Substitutions in a minibinder against a Sphingomonas acyl-CoA thioesterase

The target, an acyl-CoA thioesterase from Sphingomonas: MLGHINNVAMAALFESGRVRFNKAMDLSGWHGHRWLVAKVEINYLAEGHFPGDVEIATGVGDIGTRSWYLLSTAFQNGEPIATCDTVIVMSGGVNATALPLEFRAGLEAHRIRRG

The starting binder, an 88-residue design and the first reference: MSDIKTRKVIIDFVVDLEGEDGKVLEFPATITVEKKRDGGEYTTIKLAVEIVSNDDLSEEDAERADELRDRLILMAAEADEAGLLFDN

Every structure and every effect on binding described here is a computed prediction rather than a measurement.

Problem: Would the L47W mutant be preferred over the reference for engaging the target?

Solution: No, the reference is predicted to bind better. Binder L47 lies in the third strand, where its backbone hydrogen-bonds to target I42. With tryptophan there, the binder cannot be placed on the target with confidence. The large ring may prevent the strands from pairing, though no reliable contacts are available to confirm this. Leucine stays.

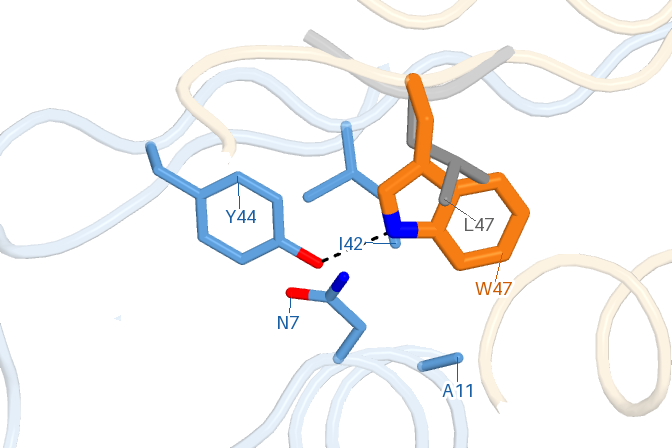
L47W beside target N7, A11, I42 and Y44, with the old side chain in gray, the new one in orange and target residues in blue. Throughout, dashed lines are the polar contacts of just the one model drawn; the text counts only contacts that most of the models share.

Problem: Would E59D tighten or loosen the grip on the target?

Solution: Neither, according to the prediction. E59, in the binder's first helix, rests against target R34. Aspartate keeps the charge but is one carbon shorter and only grazes that arginine, while binder L74 picks up a contact with target A12. Close packing at position 59 seems dispensable, and the reference is unchanged.

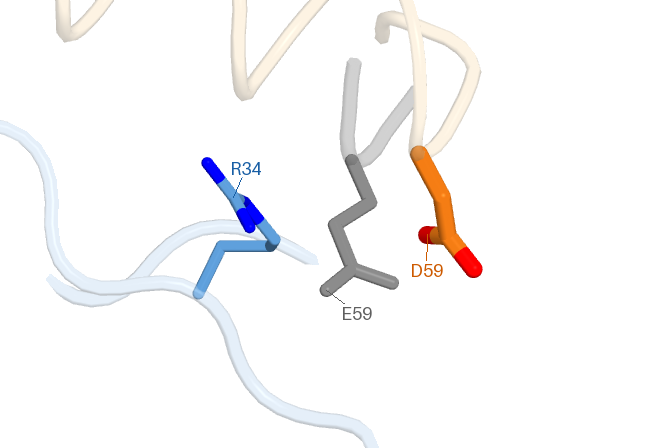
E59D next to target R34.

Problem: Is the E81D mutant worth synthesizing if my goal is tighter binding?

Solution: Probably not; predicted binding looks unchanged. Farther along the same helix, binder E81 lies against target N6 and N7 and hydrogen-bonds to the N7 backbone. The shorter aspartate gives up N6 but still touches and hydrogen-bonds to N7, and binder L74 meets target A11. The exchange appears even and is not carried forward.

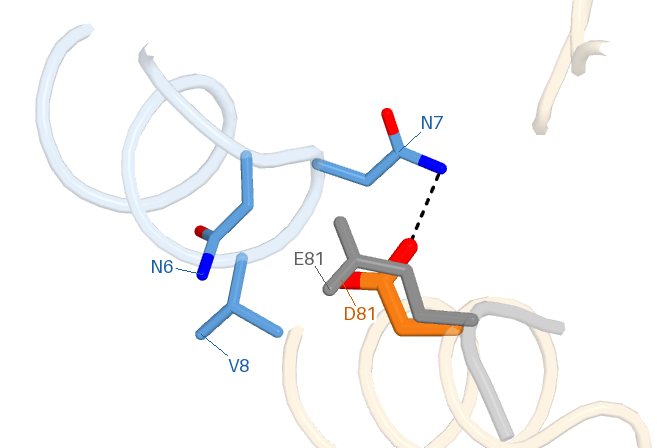
E81D with target N6, N7 and V8.

Problem: Does the E81A mutant still hold onto the target as well as the reference does?

Solution: Yes, just as well in the model. Alanine has no carboxylate and makes no lasting contact with the target, although binder L74 again reaches target A11. Since losing the contacts with target N6 and N7 has no evident cost, they probably contribute little. With nothing gained, E81 stays.

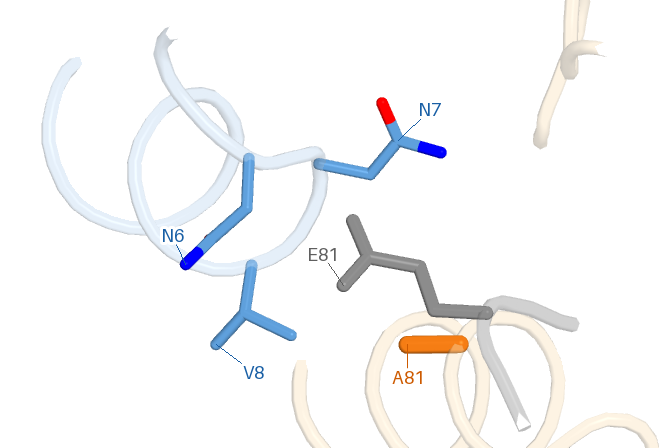
E81A with target N6, N7 and V8.

Problem: Is the predicted binding to the target lower or higher after T44F?

Solution: Lower. Binder T44, in the third strand, sits against target Y44. Phenylalanine touches both Y44 and target N7, but binder E81 loses its packing and hydrogen bond with N7. The ring may crowd this corner, although E81A suggests that the lost E81 contacts are not the whole explanation. The substitution is dropped.

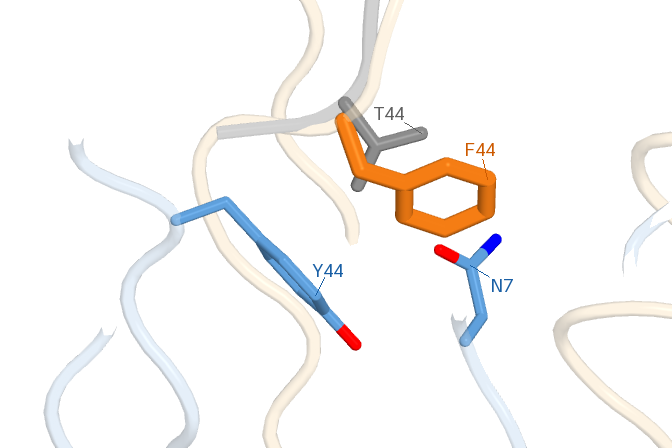
T44F beside target N7 and Y44.

Problem: Could you check whether the T44P version is a better binder than the reference?

Solution: No, it is predicted to be a poorer one. Proline also adds target N7 to the contact with target Y44, and binder L74 gains target A11 and A12, so the contacts alone do not explain the decline. Proline lacks a backbone NH and tends to distort strands. Both replacements also remove threonine's hydroxyl and strand-favoring branched shape, which may be what this site needs. T44 stays.

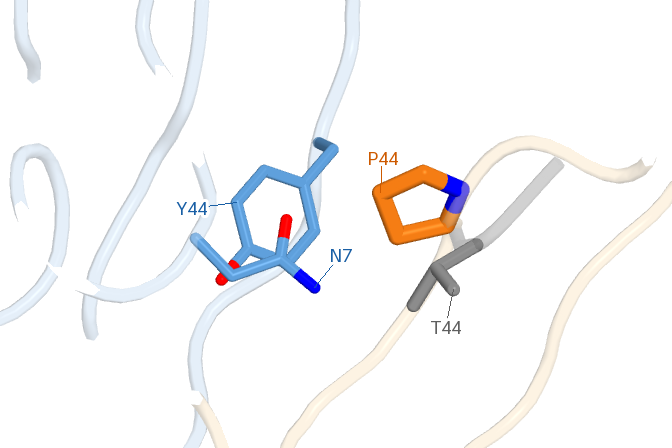
T44P beside target N7 and Y44.

Problem: Would the E50R mutant be favored over the reference for engaging the target?

Solution: No; neither is predicted to bind better. Binder E50, in the third strand, lies along target K39. Arginine keeps that packing but brings a positive charge close to the lysine. Elsewhere, binder D55 gains a hydrogen bond to target S91, and binder L74 contacts target A11 and A12. Either charge matters little here or these gains offset the repulsion. The reference stands.

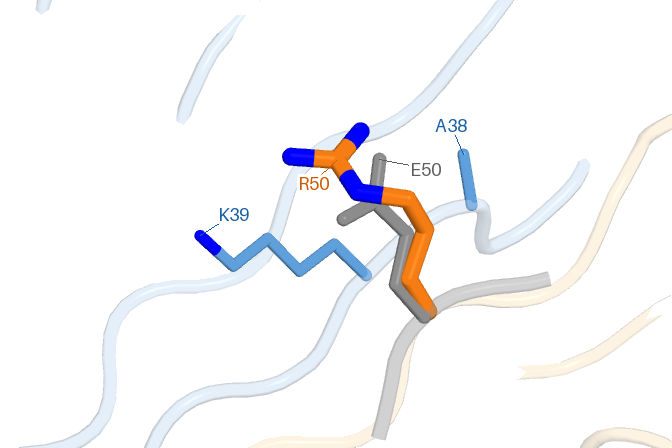
E50R near target A38 and K39.

Problem: Would A48G strengthen or weaken the hold on the target?

Solution: Most likely neither, as modelled. Binder A48, midway along the third strand, packs against target E41. Glycine removes the methyl group and only brushes target V40 and E41. That small contact seems to add little, perhaps because the backbone hydrogen bonds on either side hold the strand in place. Alanine is retained.

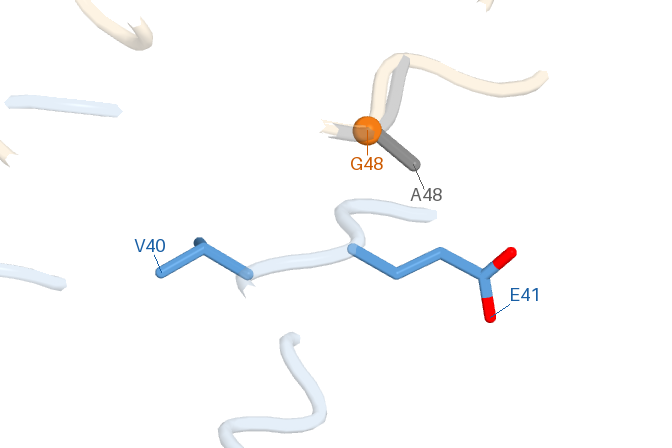
A48G alongside target V40 and E41.

Problem: If I want tighter binding, is the D66F mutant worth making?

Solution: Probably not; the computed binding is about the same. D66, in the binder's first helix, touches target L36. Phenylalanine settles against target W35 and V37 instead, and binder L74 gains target A11 and A12. A hydrophobic ring might seem a good match for such neighbors, but it apparently just trades one contact for others. It is not kept.

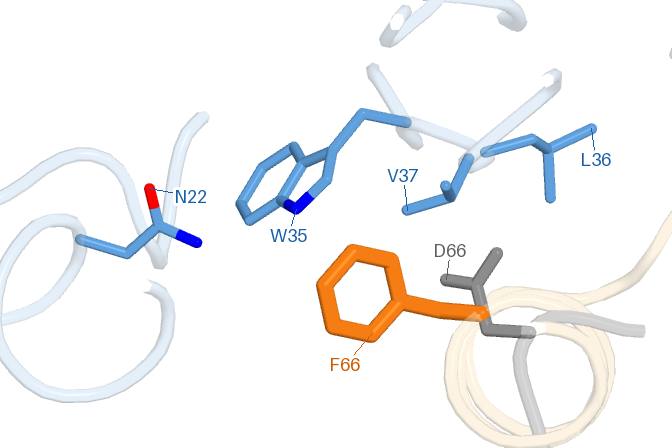
D66F among target N22, W35, L36 and V37.

Problem: Does the D66Y mutant hold the target as firmly as the reference?

Solution: Yes, it is expected to hold about equally well. Like phenylalanine, tyrosine exchanges target L36 for W35 and V37, and its hydroxyl finds no hydrogen-bond partner on the target. Binder I73 and L74 add contacts with target I42 and A11, respectively. Aromatic bulk seems tolerated here without being rewarded, so the reference is unchanged.

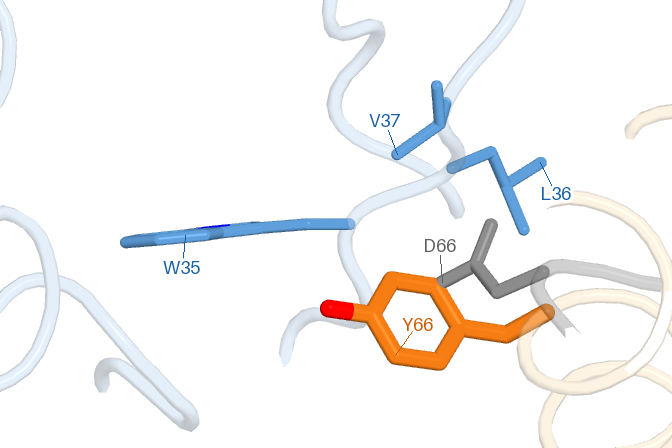
D66Y among target W35, L36 and V37.

Problem: Is the modelled binding lower or higher after E81T?

Solution: Neither; it is essentially the same. Threonine at binder position 81 only skims target N7, giving up the glutamate's hydrogen bond and its contact with target N6. Aspartate, alanine and threonine have all matched glutamate, which suggests a permissive position at the rim of the interface. E81 remains.

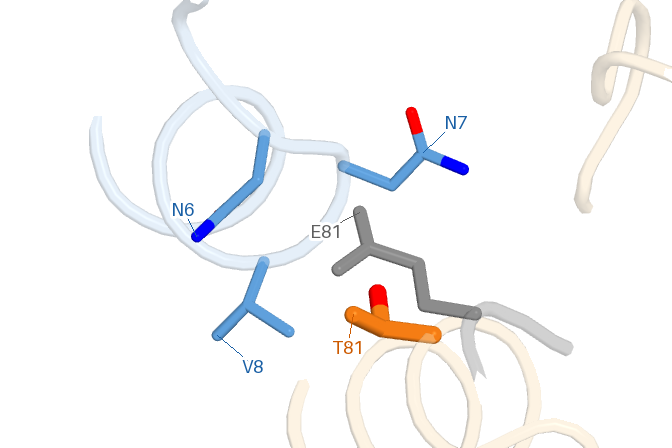
E81T with target N6, N7 and V8.

Problem: I would be grateful for a check: is the D70Q version a better binder than the reference?

Solution: Yes, it is predicted to be the better binder. D70, in the binder's first helix, holds its negative charge close to target E15, which is also negative. Glutamine is neutral and longer, and it both packs against E15 and hydrogen-bonds to it. The gain probably comes from turning a repulsion into an attraction. The D70Q mutant becomes the reference.

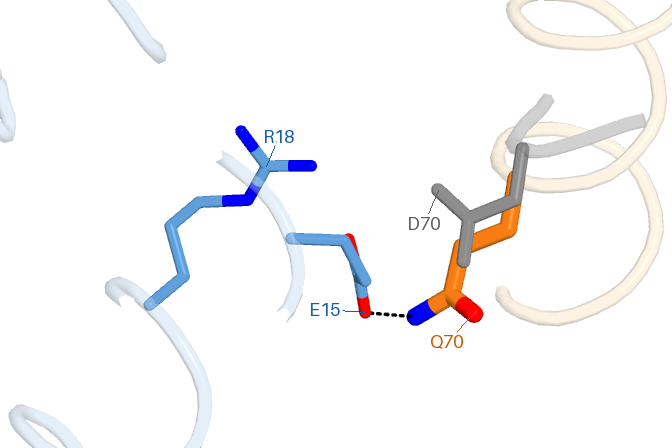
D70Q facing target E15 and R18.

Problem: Would the E50F mutant be preferred over this reference for engaging the target?

Solution: No, the prediction favors the reference. At binder position 50, phenylalanine keeps the contact with target K39 and adds target A38, but binder D66 loses touch with target L36. Arginine was tolerated on the earlier reference, so loss of the negative charge is unlikely to be the only cause. A flexible, polar side chain may suit this strand position better than a rigid ring. E50 stays.

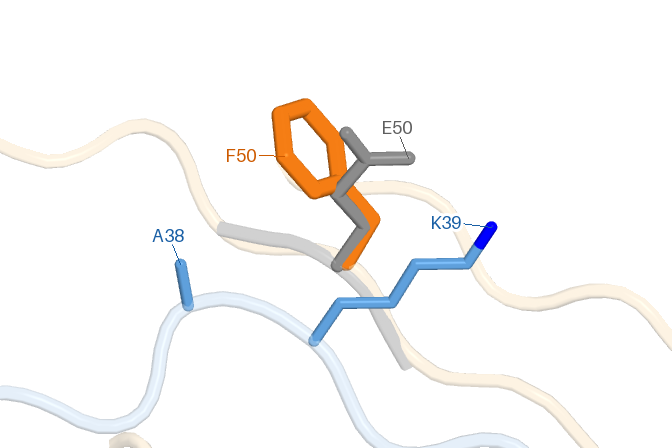
E50F near target A38 and K39.

Problem: Would N54F tighten or loosen the grip on the target?

Solution: Loosen it, the model predicts. Binder N54 sits in the loop after the third strand and has no persistent contact with the target. With phenylalanine, the backbone at this position hydrogen-bonds to target S91, but the ring finds nothing to pack against. Binder T44 loses a hydrogen bond to target N7, and binder D66 loses its contact with target L36. A reshaped loop may be shifting the whole binder. The substitution is dropped.

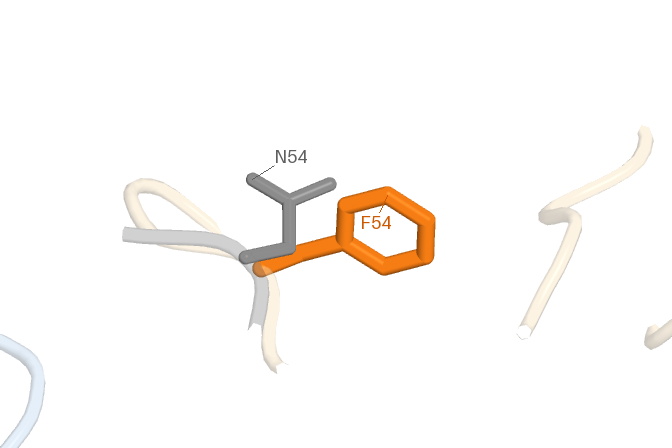
N54F, with no target residue close enough to be drawn.

Problem: Is the D66N mutant worth synthesizing if my goal is tighter binding?

Solution: Yes, the prediction suggests it is. Binder D66 only packs against target L36, whereas asparagine keeps that contact and hydrogen-bonds to the backbone of target W35 and V37. Its amide can donate hydrogen bonds as well as accept them, which probably suits this exposed strand edge. Neither aspartate nor the aromatic rings tried on the earlier reference made these bonds.

The nearby loop also engages. Binder D55 forms a backbone-to-backbone hydrogen bond with target G92, and binder L57 packs against target L36 while its backbone bonds to target R34. Binder R69 loses its packing against target V37. D66N joins D70Q in the reference.

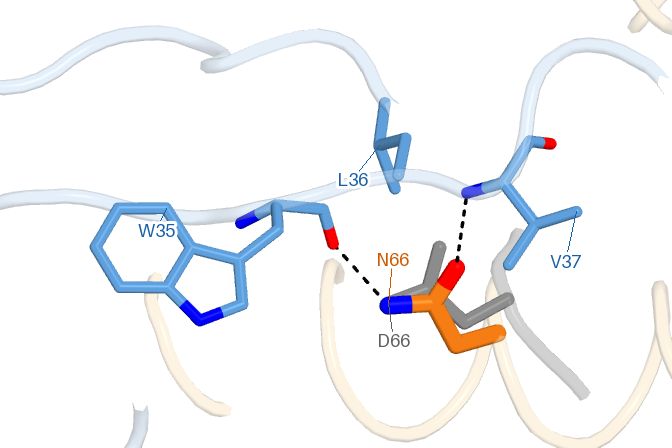
D66N against target W35, L36 and V37.

Problem: Does the D16V mutant still hold onto the target as well as the reference does?

Solution: No, it is predicted to hold on less well. Position 16 lies in the binder's first strand, and neither aspartate nor valine there makes a stable contact with the target. Even so, binder D55 loses its backbone bond with target G92 and binder Q70 loses a hydrogen bond to target R18, while binder R69 regains its packing against target V37. The effect is presumably indirect, and the contacts do not show how it arises. D16 stays.

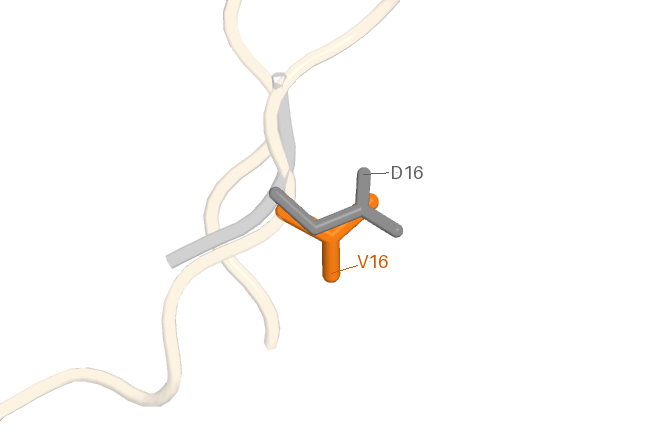
D16V, with no target residue near enough to be shown.

The best design overall carries D66N+D70Q. It is predicted to bind far better than the starting binder, and its interface is modelled with confidence.

Its sequence is: MSDIKTRKVIIDFVVDLEGEDGKVLEFPATITVEKKRDGGEYTTIKLAVEIVSNDDLSEEDAERANELRQRLILMAAEADEAGLLFDN

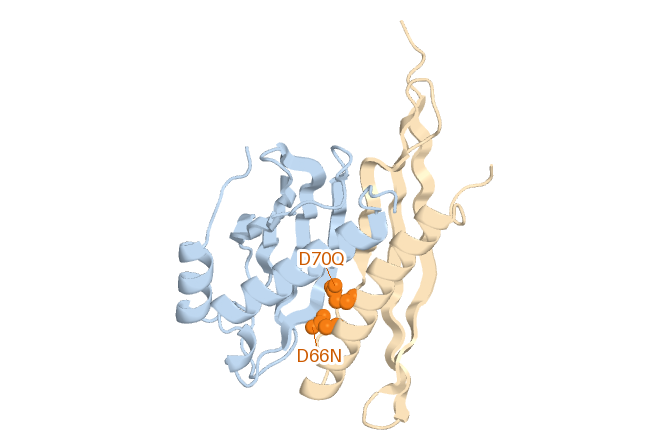
The whole final complex, with the target in pale blue, the binder in pale orange and the side chains that differ from the start as orange spheres.

For this target, the predictions favor a binder that pairs with an exposed strand and lays a helix beside it. Binder I45, L47, V49 and I51 make backbone hydrogen bonds with target Y44, I42, V40 and A38, respectively, and binder K46 forms a salt bridge with target E41. Along the helix, binder I73, L74 and A77 offer nonpolar surfaces to target V40, A11, A12 and V8, while binder R69 bonds to the backbone of target V37. In the intervening loop, binder D55 engages target R66 and G92, and binder L57 covers target L36.

The predicted gains come from neutral amides on the helix: asparagine at binder position 66 for the backbone of target W35 and V37, and glutamine at position 70 for target E15 and R18. Binder positions 48, 59 and 81 tolerate the smaller residues tried, and position 50 accepts a long side chain of either charge.

The predictions argue against placing an acid next to target E15, against the large aromatics tried at binder positions 44, 47, 50 and 54, and against proline at 44. They also favor aspartate over valine at binder position 16, even though it lies away from the interface.